A proline sits near the start of a helix in dephospho-CoA kinase, at the end of a short hydrophobic stretch. It belongs to the site targeted here by a 63-residue minibinder.

The target sequence: MIIGLTGGIGSGKSMVAKAFGVMGCMVFNSDDAAREIYFDTEVKAQVIALLGKESYAGEKVLNKAFIGSKIFSDTVVLHQLNAIIHPAVRKRFEAFVEQHKGAIIMKESALLFEAKLDKDMDRIVLVVADDELRISRVMQRDGLSREDVLKKIKSQLPQEEKIILSDHIIRNNEQELVIPQVMSVLEKLKAHA

The starting binder: MKEELFKILDDMAEKADKVYKATDKELKKLGPPANEKDMDDLKLAYAYFLKGIMDIKEIIRKL

Predicted complex (target, then binder):
Amino acid sequence: MIIGLTGGIGSGKSMVAKAFGVMGCMVFNSDDAAREIYFDTEVKAQVIALLGKESYAGEKVLNKAFIGSKIFSDTVVLHQLNAIIHPAVRKRFEAFVEQHKGAIIMKESALLFEAKLDKDMDRIVLVVADDELRISRVMQRDGLSREDVLKKIKSQLPQEEKIILSDHIIRNNEQELVIPQVMSVLEKLKAHA
Amino acid sequence: MKEELFKILDDMAEKADKVYKATDKELKKLGPPANEKDMDDLKLAYAYFLKGIMDIKEIIRKL
């Protein structure tokens, strides 16, 4: 059983993912994997062949400005880069699934719906929080203005639409305890497994 | 007997909820960044405690 775990910026998805891990789920962080895959030997060679060695600023450091400039001006190059990255991340996820057969596997992804990965999940768990809490959390954590945070929220699929598309909701609004909700959702997931 | 054990475990969980809420409230008074690690640690400790209760309940159900 493969569960998609997602939530918009400022929802607290990462803490919920840790809680599911404590409860015995095997959690794969797709966002971390996508960043880390650039440093896989074969992937690095392909990225250099496509974009140039300037893509890497150090051993474990991407030149994000250079990469951004290359893909912003050329959608063909963006497609070619994704054709390198996406299969490599998929292969890591498939290996993770094989390593943990019989477990509840959670694929943690901030952009699950925006990347249209929701169709590949057996069930979807969404972490939500009130908009003002999300804004406040991101402003404090990232040092961004309210306007900048609102732009980031607006670039994502609206939380209300994600709620309609999700099977289970965990509310991280500082009024309800999160960990009991995680336990309750996990019981429901086990009942369908 | 099983019913009494479940009642004890439920009482333990309820007390843990209260301790978490009280401690979280006190940590929020410190404000970030001073409170961030302690608030994260509190949440994980609470999760591990409730996991322990869940595991014990599962064992009792099989008896």
């Amino acid at each position: 059983m493969i569960i998609g775990l997602t939530g918009g910026i400022g929802s607290g998805k990462s803490m919920v993912a840790k809680a599911f891990g404590v409860m015995g789920c095997m959690v794969f962080n797709s966002d971390d994997a996508a960043r880390e895959i650039y440093f896989d030997t074969e992937v690095k060679a392909q990225v250099i062949a496509l974009l140039g060695k300037e893509s890497y600023a150090g051993e474990k450091v991407l030149n994000k400005a250079f990469i951004g400039s290359k893909i912003f001006s050329d959608t063909v190059v963006l497609h070619q880069l994704n054709a390198i990255i996406h299969p490599a991340v998929r292969k890591r996820f498939e290996a993770f699934v094989e390593q943990h057969k019989g477990a509840i596997i959670m694929k943690e992804s901030a952009l699950l719906f925006e990347a249209k990965l929701d169709k590949d999940m057996d069930r979807i768990v969404l972490v939500v929080a009130d908009d003002e809490l999300r804004i406040s959390r991101v402003m404090q954590r990232d040092g961004l203005s309210r306007e900048d945070v609102l732009k980031k929220i607006k670039s994502q699929l609206p939380q209300e639409e994600k709620i309609i598309l999700s099977d289970h909701i965990i509310r991280n609004n500082e009024q309800e305890l999160v960990i009991p909700q995680v336990m309750s959702v996990l019981e429901k997931l086990k009942a369908h497994a | 007997m099983k019913e009494e054990l479940f009642k004890i475990l439920d009482d333990m969980a309820e007390k843990a909820d209260k301790v978490y809420k009280a401690t979280d409230k006190e940590l929020k008074k410190l404000g970030p960044p001073a409170n961030e690690k302690d608030m994260d640690d509190l949440k994980l400790a609470y999760a591990y405690f409730l996991k322990g209760i869940m595991d014990i309940k599962e064992i009792i159900r099989k008896l």

All structures and binding effects here are predictions and may be mistaken. The starting binder, which has no reliable placement on the target, is the first running best. Edits always refer to binder residues.

Problem: What does A47V do in helix 2 of the binder?

Solution: It is predicted to be harmful and is dropped. Neither version settles on the target, so contacts cannot explain the result.

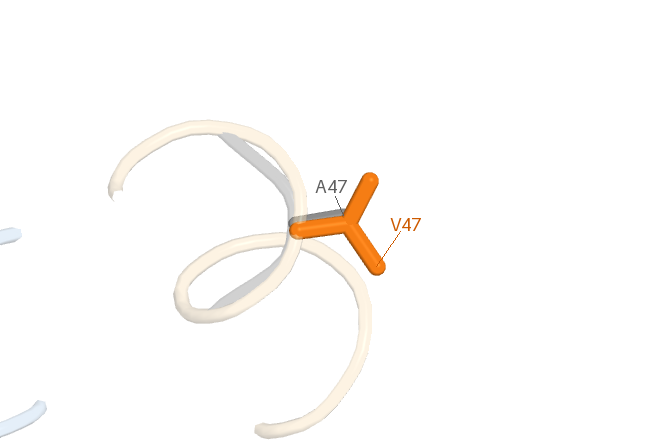
A47V, with the old binder laid onto the new pose and no target residue near enough to draw; close-ups show old side chains gray, new ones orange and target residues blue. The close-ups each come from a single predicted structure, whose polar contacts are dashed; the description keeps to bonds found in a majority of the models.

Problem: What about Y46H, one position earlier?

Solution: This edit is predicted to be helpful and gives a new running best. The binder now has a defined pose, with H46 against the target's I179 and P180. The smaller ring may fit this hydrophobic spot more easily than tyrosine.

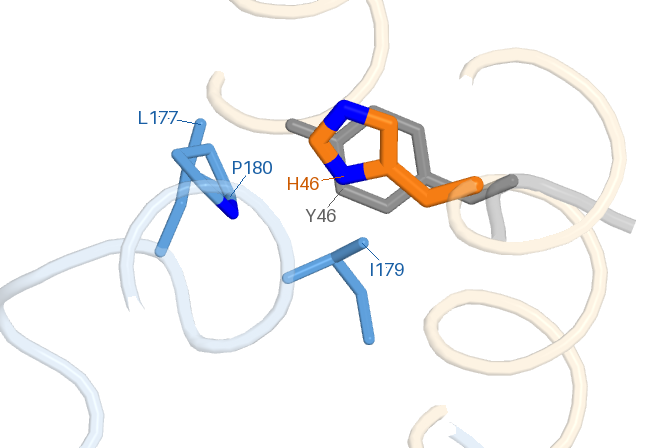
Y46H beside target L177, I179 and P180.

Problem: Does removing a charge early in helix 2, with E36Q, matter?

Solution: The edit is predicted to be harmless, but brings no gain and is not kept. E36 grazes target R141, while Q36 grazes R137 instead. Binder Y20 picks up target L177, and binder M54 loses target M23, perhaps an even trade.

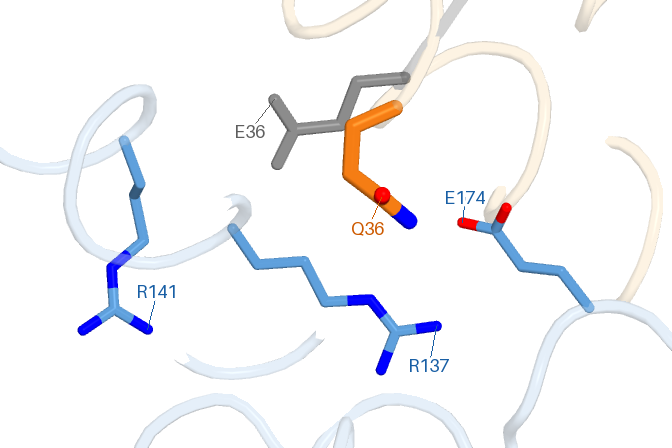
E36Q with target R137, R141 and E174.

Problem: How does P32S+L44I+H46I fare, spanning the loop and helix 2?

Solution: It is predicted to be very harmful. P32, L44 and H46 rest on the target's Q140, M15 and I179/P180 respectively, but the variant has no dependable pose. A looser loop or β-branched side chains in the helix could be responsible.

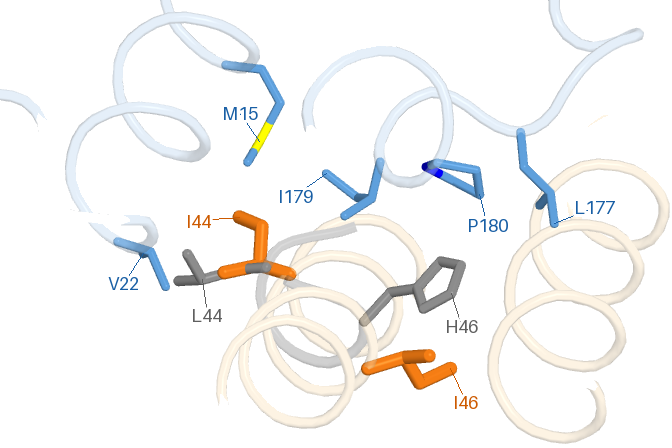
L44I+H46I laid onto the earlier pose, near target M15, I179 and P180.

Problem: What follows from Y48P, in the middle of helix 2?

Solution: The prediction is a very harmful edit. Y48 lies against target V22, and with proline the binder's placement becomes uncertain. Proline lacks the backbone NH that a helix needs, so it probably distorts the binding face.

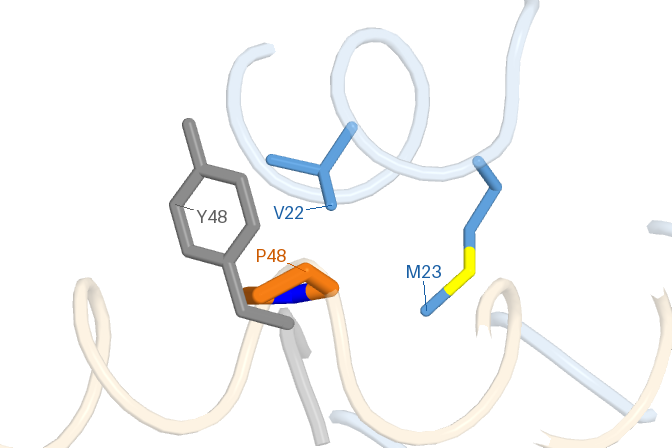
Y48P laid onto the earlier pose, by target V22 and M23.

Problem: What does D40M+K43Q+A47V do along the same helix?

Solution: This set is predicted to be very harmful. D40 and K43 meet target M15, K43 also reaches V178, and A47 nestles among target A19, V22 and I179. No clear pose survives. Valine may crowd that space, and it also hurts in round 1, though the other edits could contribute.

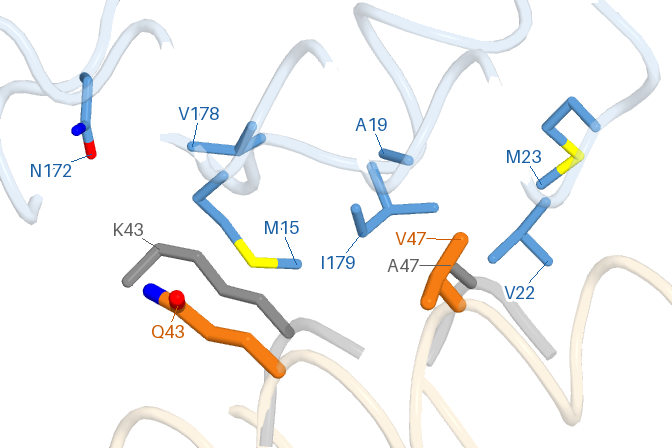
K43Q+A47V among target M15, A19, V22, V178 and I179.

Problem: How does Y48V compare with the running best?

Solution: It is predicted to be harmful. Valine still touches target V22, and binder Y20 and L44 gain contacts, but binder K51 and M54 let go of target V22 and M23. A short, β-branched residue may support this part of the helix poorly.

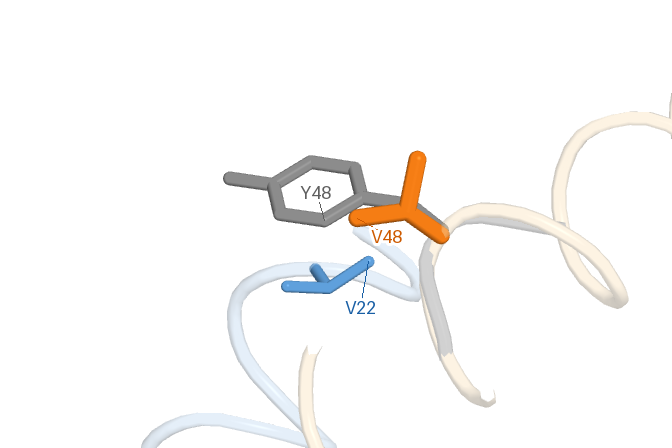
Y48V next to target V22.

Problem: What comes of D17T+M39Y+Y48W, across both helices?

Solution: Together they are predicted to be harmless, with no advantage, so the running best stands. Tryptophan keeps the contact with target V22. Positions 17 and 39 loosen from target L177 and E174, and M54 leaves target M23. The contacts do not explain why these losses are tolerated.

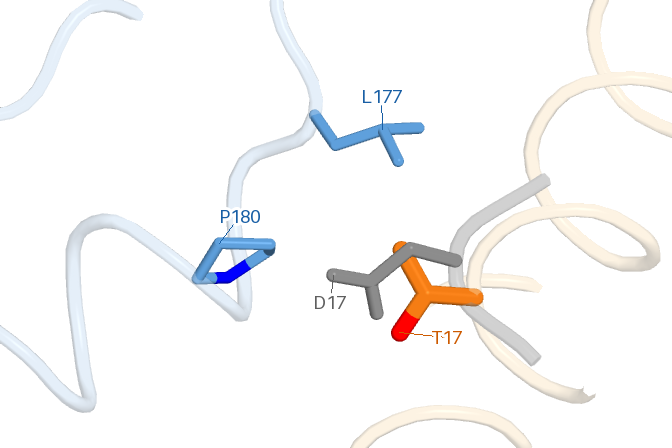
D17T near target L177 and P180.

Problem: And E36Q+M39Y+K43N, on successive turns of helix 2?

Solution: The trio is predicted to be helpful and is carried forward. Q36 sits against target R137, where E36 only skims R141. Y39 keeps methionine's contact with target E174 and adds a hydrogen bond to N172. N43 holds target M15 but gives up V178, while binder L44 moves from target M15 to K18. Better polar pairing may explain the gain, but no single edit can claim it.

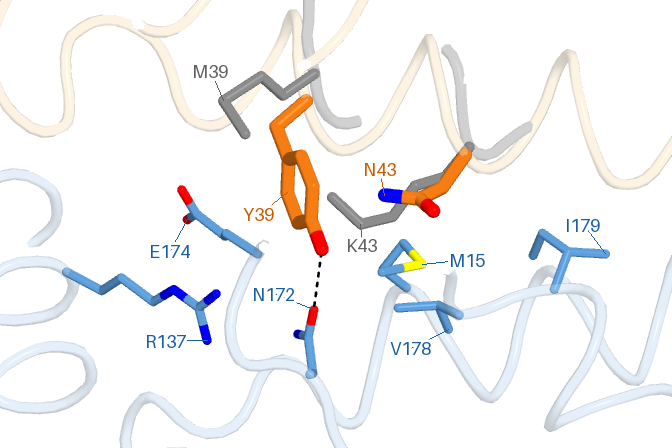
M39Y+K43N with target M15, N172, E174 and V178.

Problem: What is the effect of K28E+D40V+N43D?

Solution: It is predicted to be very harmful. K28, in helix 1, hydrogen-bonds to the backbone of target E174, while D40 and N43 lean on target M15. The variant finds no convincing placement. New negative charges near the target's acidic loop are one plausible cause.

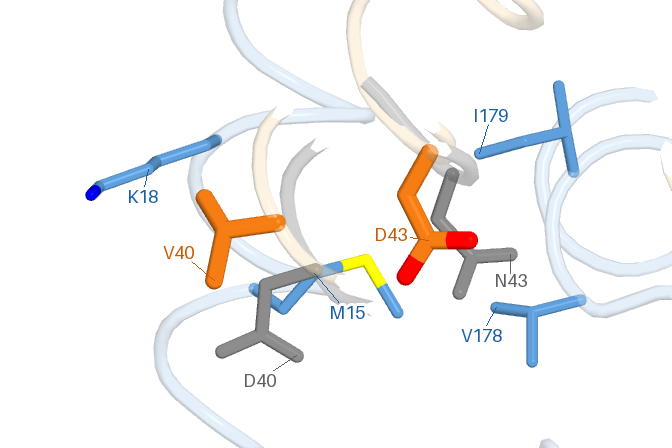
D40V+N43D near target M15, K18, V178 and I179.

Problem: What happens with Y48K?

Solution: Lysine is predicted to be very helpful and joins the running best. It touches target V22 just as tyrosine does, and the contacts change elsewhere. Binder Y20 now lies on target L177 and hydrogen-bonds to the backbone of V178 and I179. Meanwhile D17 leaves target L177, and K28 and Y39 lose their hydrogen bonds to target E174 and N172.

Lysine suits a helix better than valine or proline and is more flexible than tyrosine or tryptophan, which may let the whole binder settle differently.

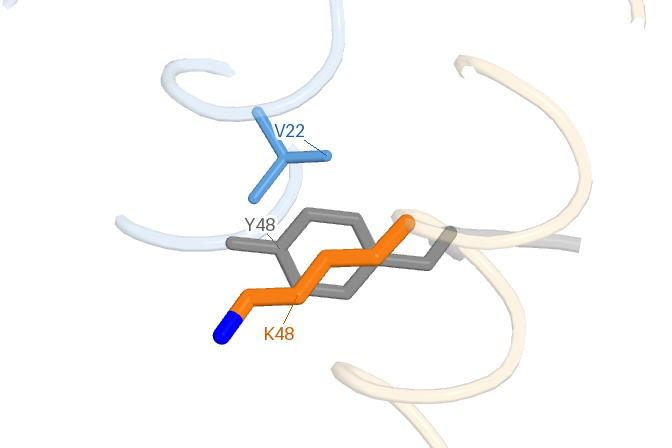
Y48K beside target V22.

Problem: Where does P33V+Q36R+L44K lead?

Solution: The combination is predicted to be very harmful. Loop residue P33 rests on target S136, R137 and Q140, Q36 hydrogen-bonds to target R137 and E174, and L44 covers target K18 and A19. Afterwards the pose is unresolved, possibly because the new positive charges face R137 and K18.

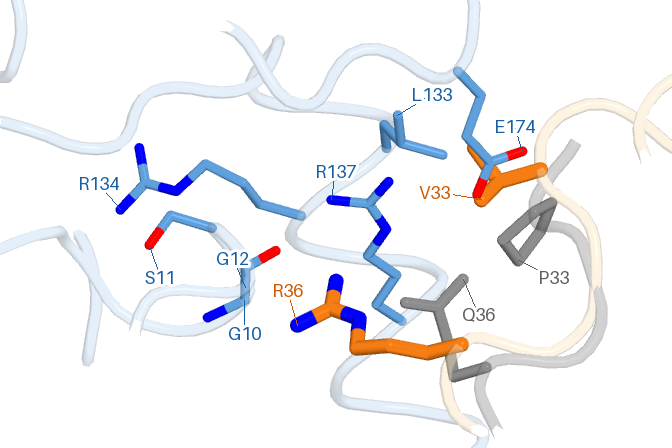
P33V+Q36R laid onto the earlier pose, near target L133, R137 and E174.

Problem: How does the binder respond to A16M+Q36E+M54S?

Solution: These edits are predicted to be very harmful. Position 16 has no lasting target contact either way. E36 loses glutamine's hydrogen bonds and only brushes target R141, while S54 trades packing on target M23 for a faint touch of M183. The pose shifts, bringing new contacts for binder D17, A47 and L50 but breaking Y20's bonds to the target backbone. The lost hydrogen bonds probably outweigh the added packing.

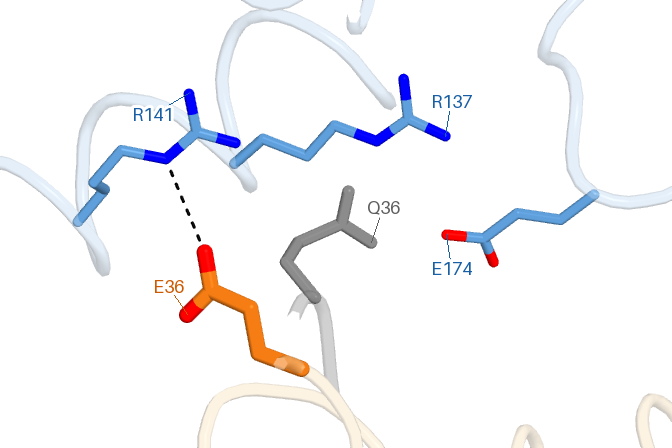
Q36E with target R137, R141 and E174.

Problem: What does K51F do later in helix 2?

Solution: On its own, it is predicted to be very harmful. K51 lies across target V22 and M23, whereas phenylalanine leaves the binder without a trustworthy pose. Although these neighbours are hydrophobic, they may accommodate a slender chain better than a rigid ring.

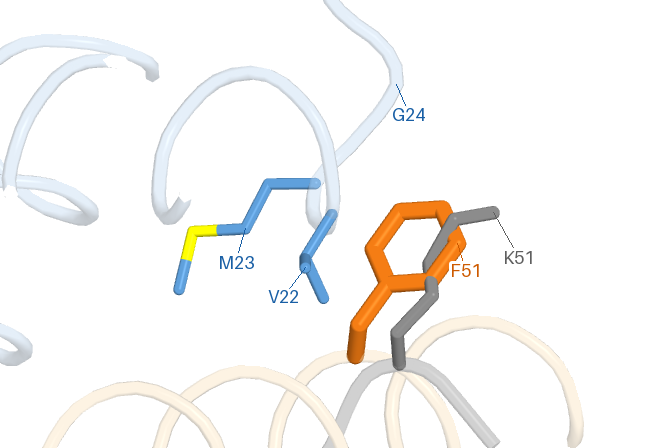
K51F by target V22, M23 and G24.

Problem: What about the charge changes in A34D+D40K+H46R?

Solution: They are predicted to be very harmful. The backbone of A34 hydrogen-bonds to target E174, D40 meets target M15, and H46 meets target I179. The variant has no settled position. Aspartate might repel E174, or arginine might fit poorly against I179, but this round cannot separate the causes.

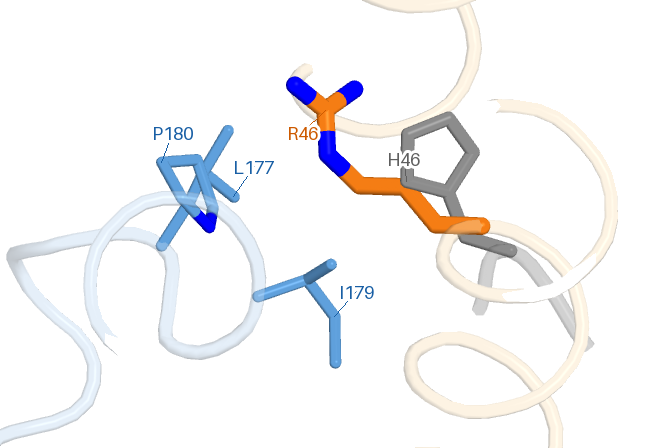
H46R near target L177, I179 and P180.

Problem: How does A34R+Q36A+A47K turn out?

Solution: It too is predicted to be very harmful. Beforehand, A34 and Q36 both bond to target E174 and A47 sits against target V22; afterwards, no reliable pose emerges. Alanine cannot make glutamine's side-chain hydrogen bonds, and lysine may be too large for position 47.

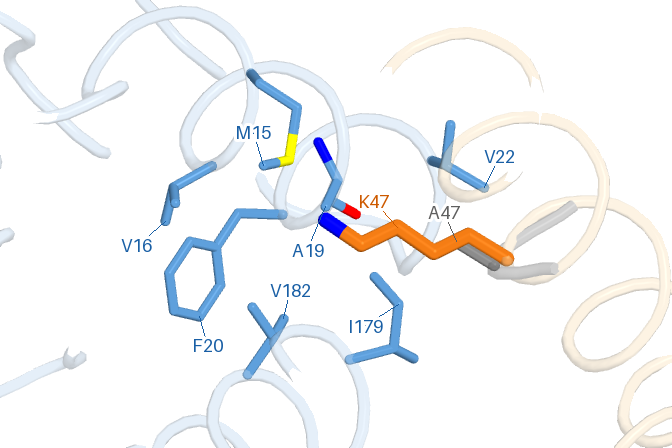
A47K laid onto the earlier pose, among target A19, V22 and I179.

The overall best is the design from round 11, carrying E36Q+M39Y+K43N+Y46H+Y48K. It is predicted to be far better than the start, with a confidently modelled interface.

Its sequence: MKEELFKILDDMAEKADKVYKATDKELKKLGPPANQKDYDDLNLAHAKFLKGIMDIKEIIRKL

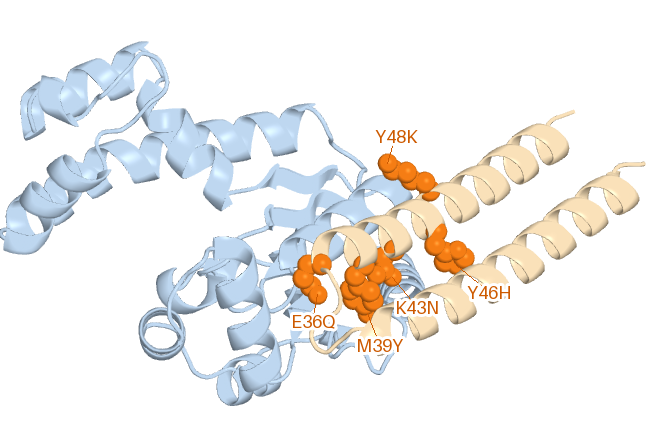
The final complex, with the target pale blue, the binder pale orange and side chains that differ from the start as orange spheres.

The predictions favor a binder that covers the target's hydrophobic stretch from L177 to P180. Binder Y20 supplies a ring for packing and a hydroxyl for backbone hydrogen bonds, K21 and D24 flank target L177, and histidine is preferred to tyrosine at 46, against target I179.

Along the target helix from M15 to M23, they favor D40, N43 and L44, a small alanine at 47, flexible lysines at 48 and 51, and methionine at 54. Around target R137 and E174, they favor the P33 and A34 loop with a neutral hydrogen-bonding glutamine at 36, supported by K28 and Y39. The evidence is firmest at 46, 47, 48 and 51, where single edits change the outcome.

The predictions argue against valine at 47, proline or valine at 48, and phenylalanine at 51. More tentatively, since those edits come in groups, they also discourage placing like charges near the target's K18, R137 and E174.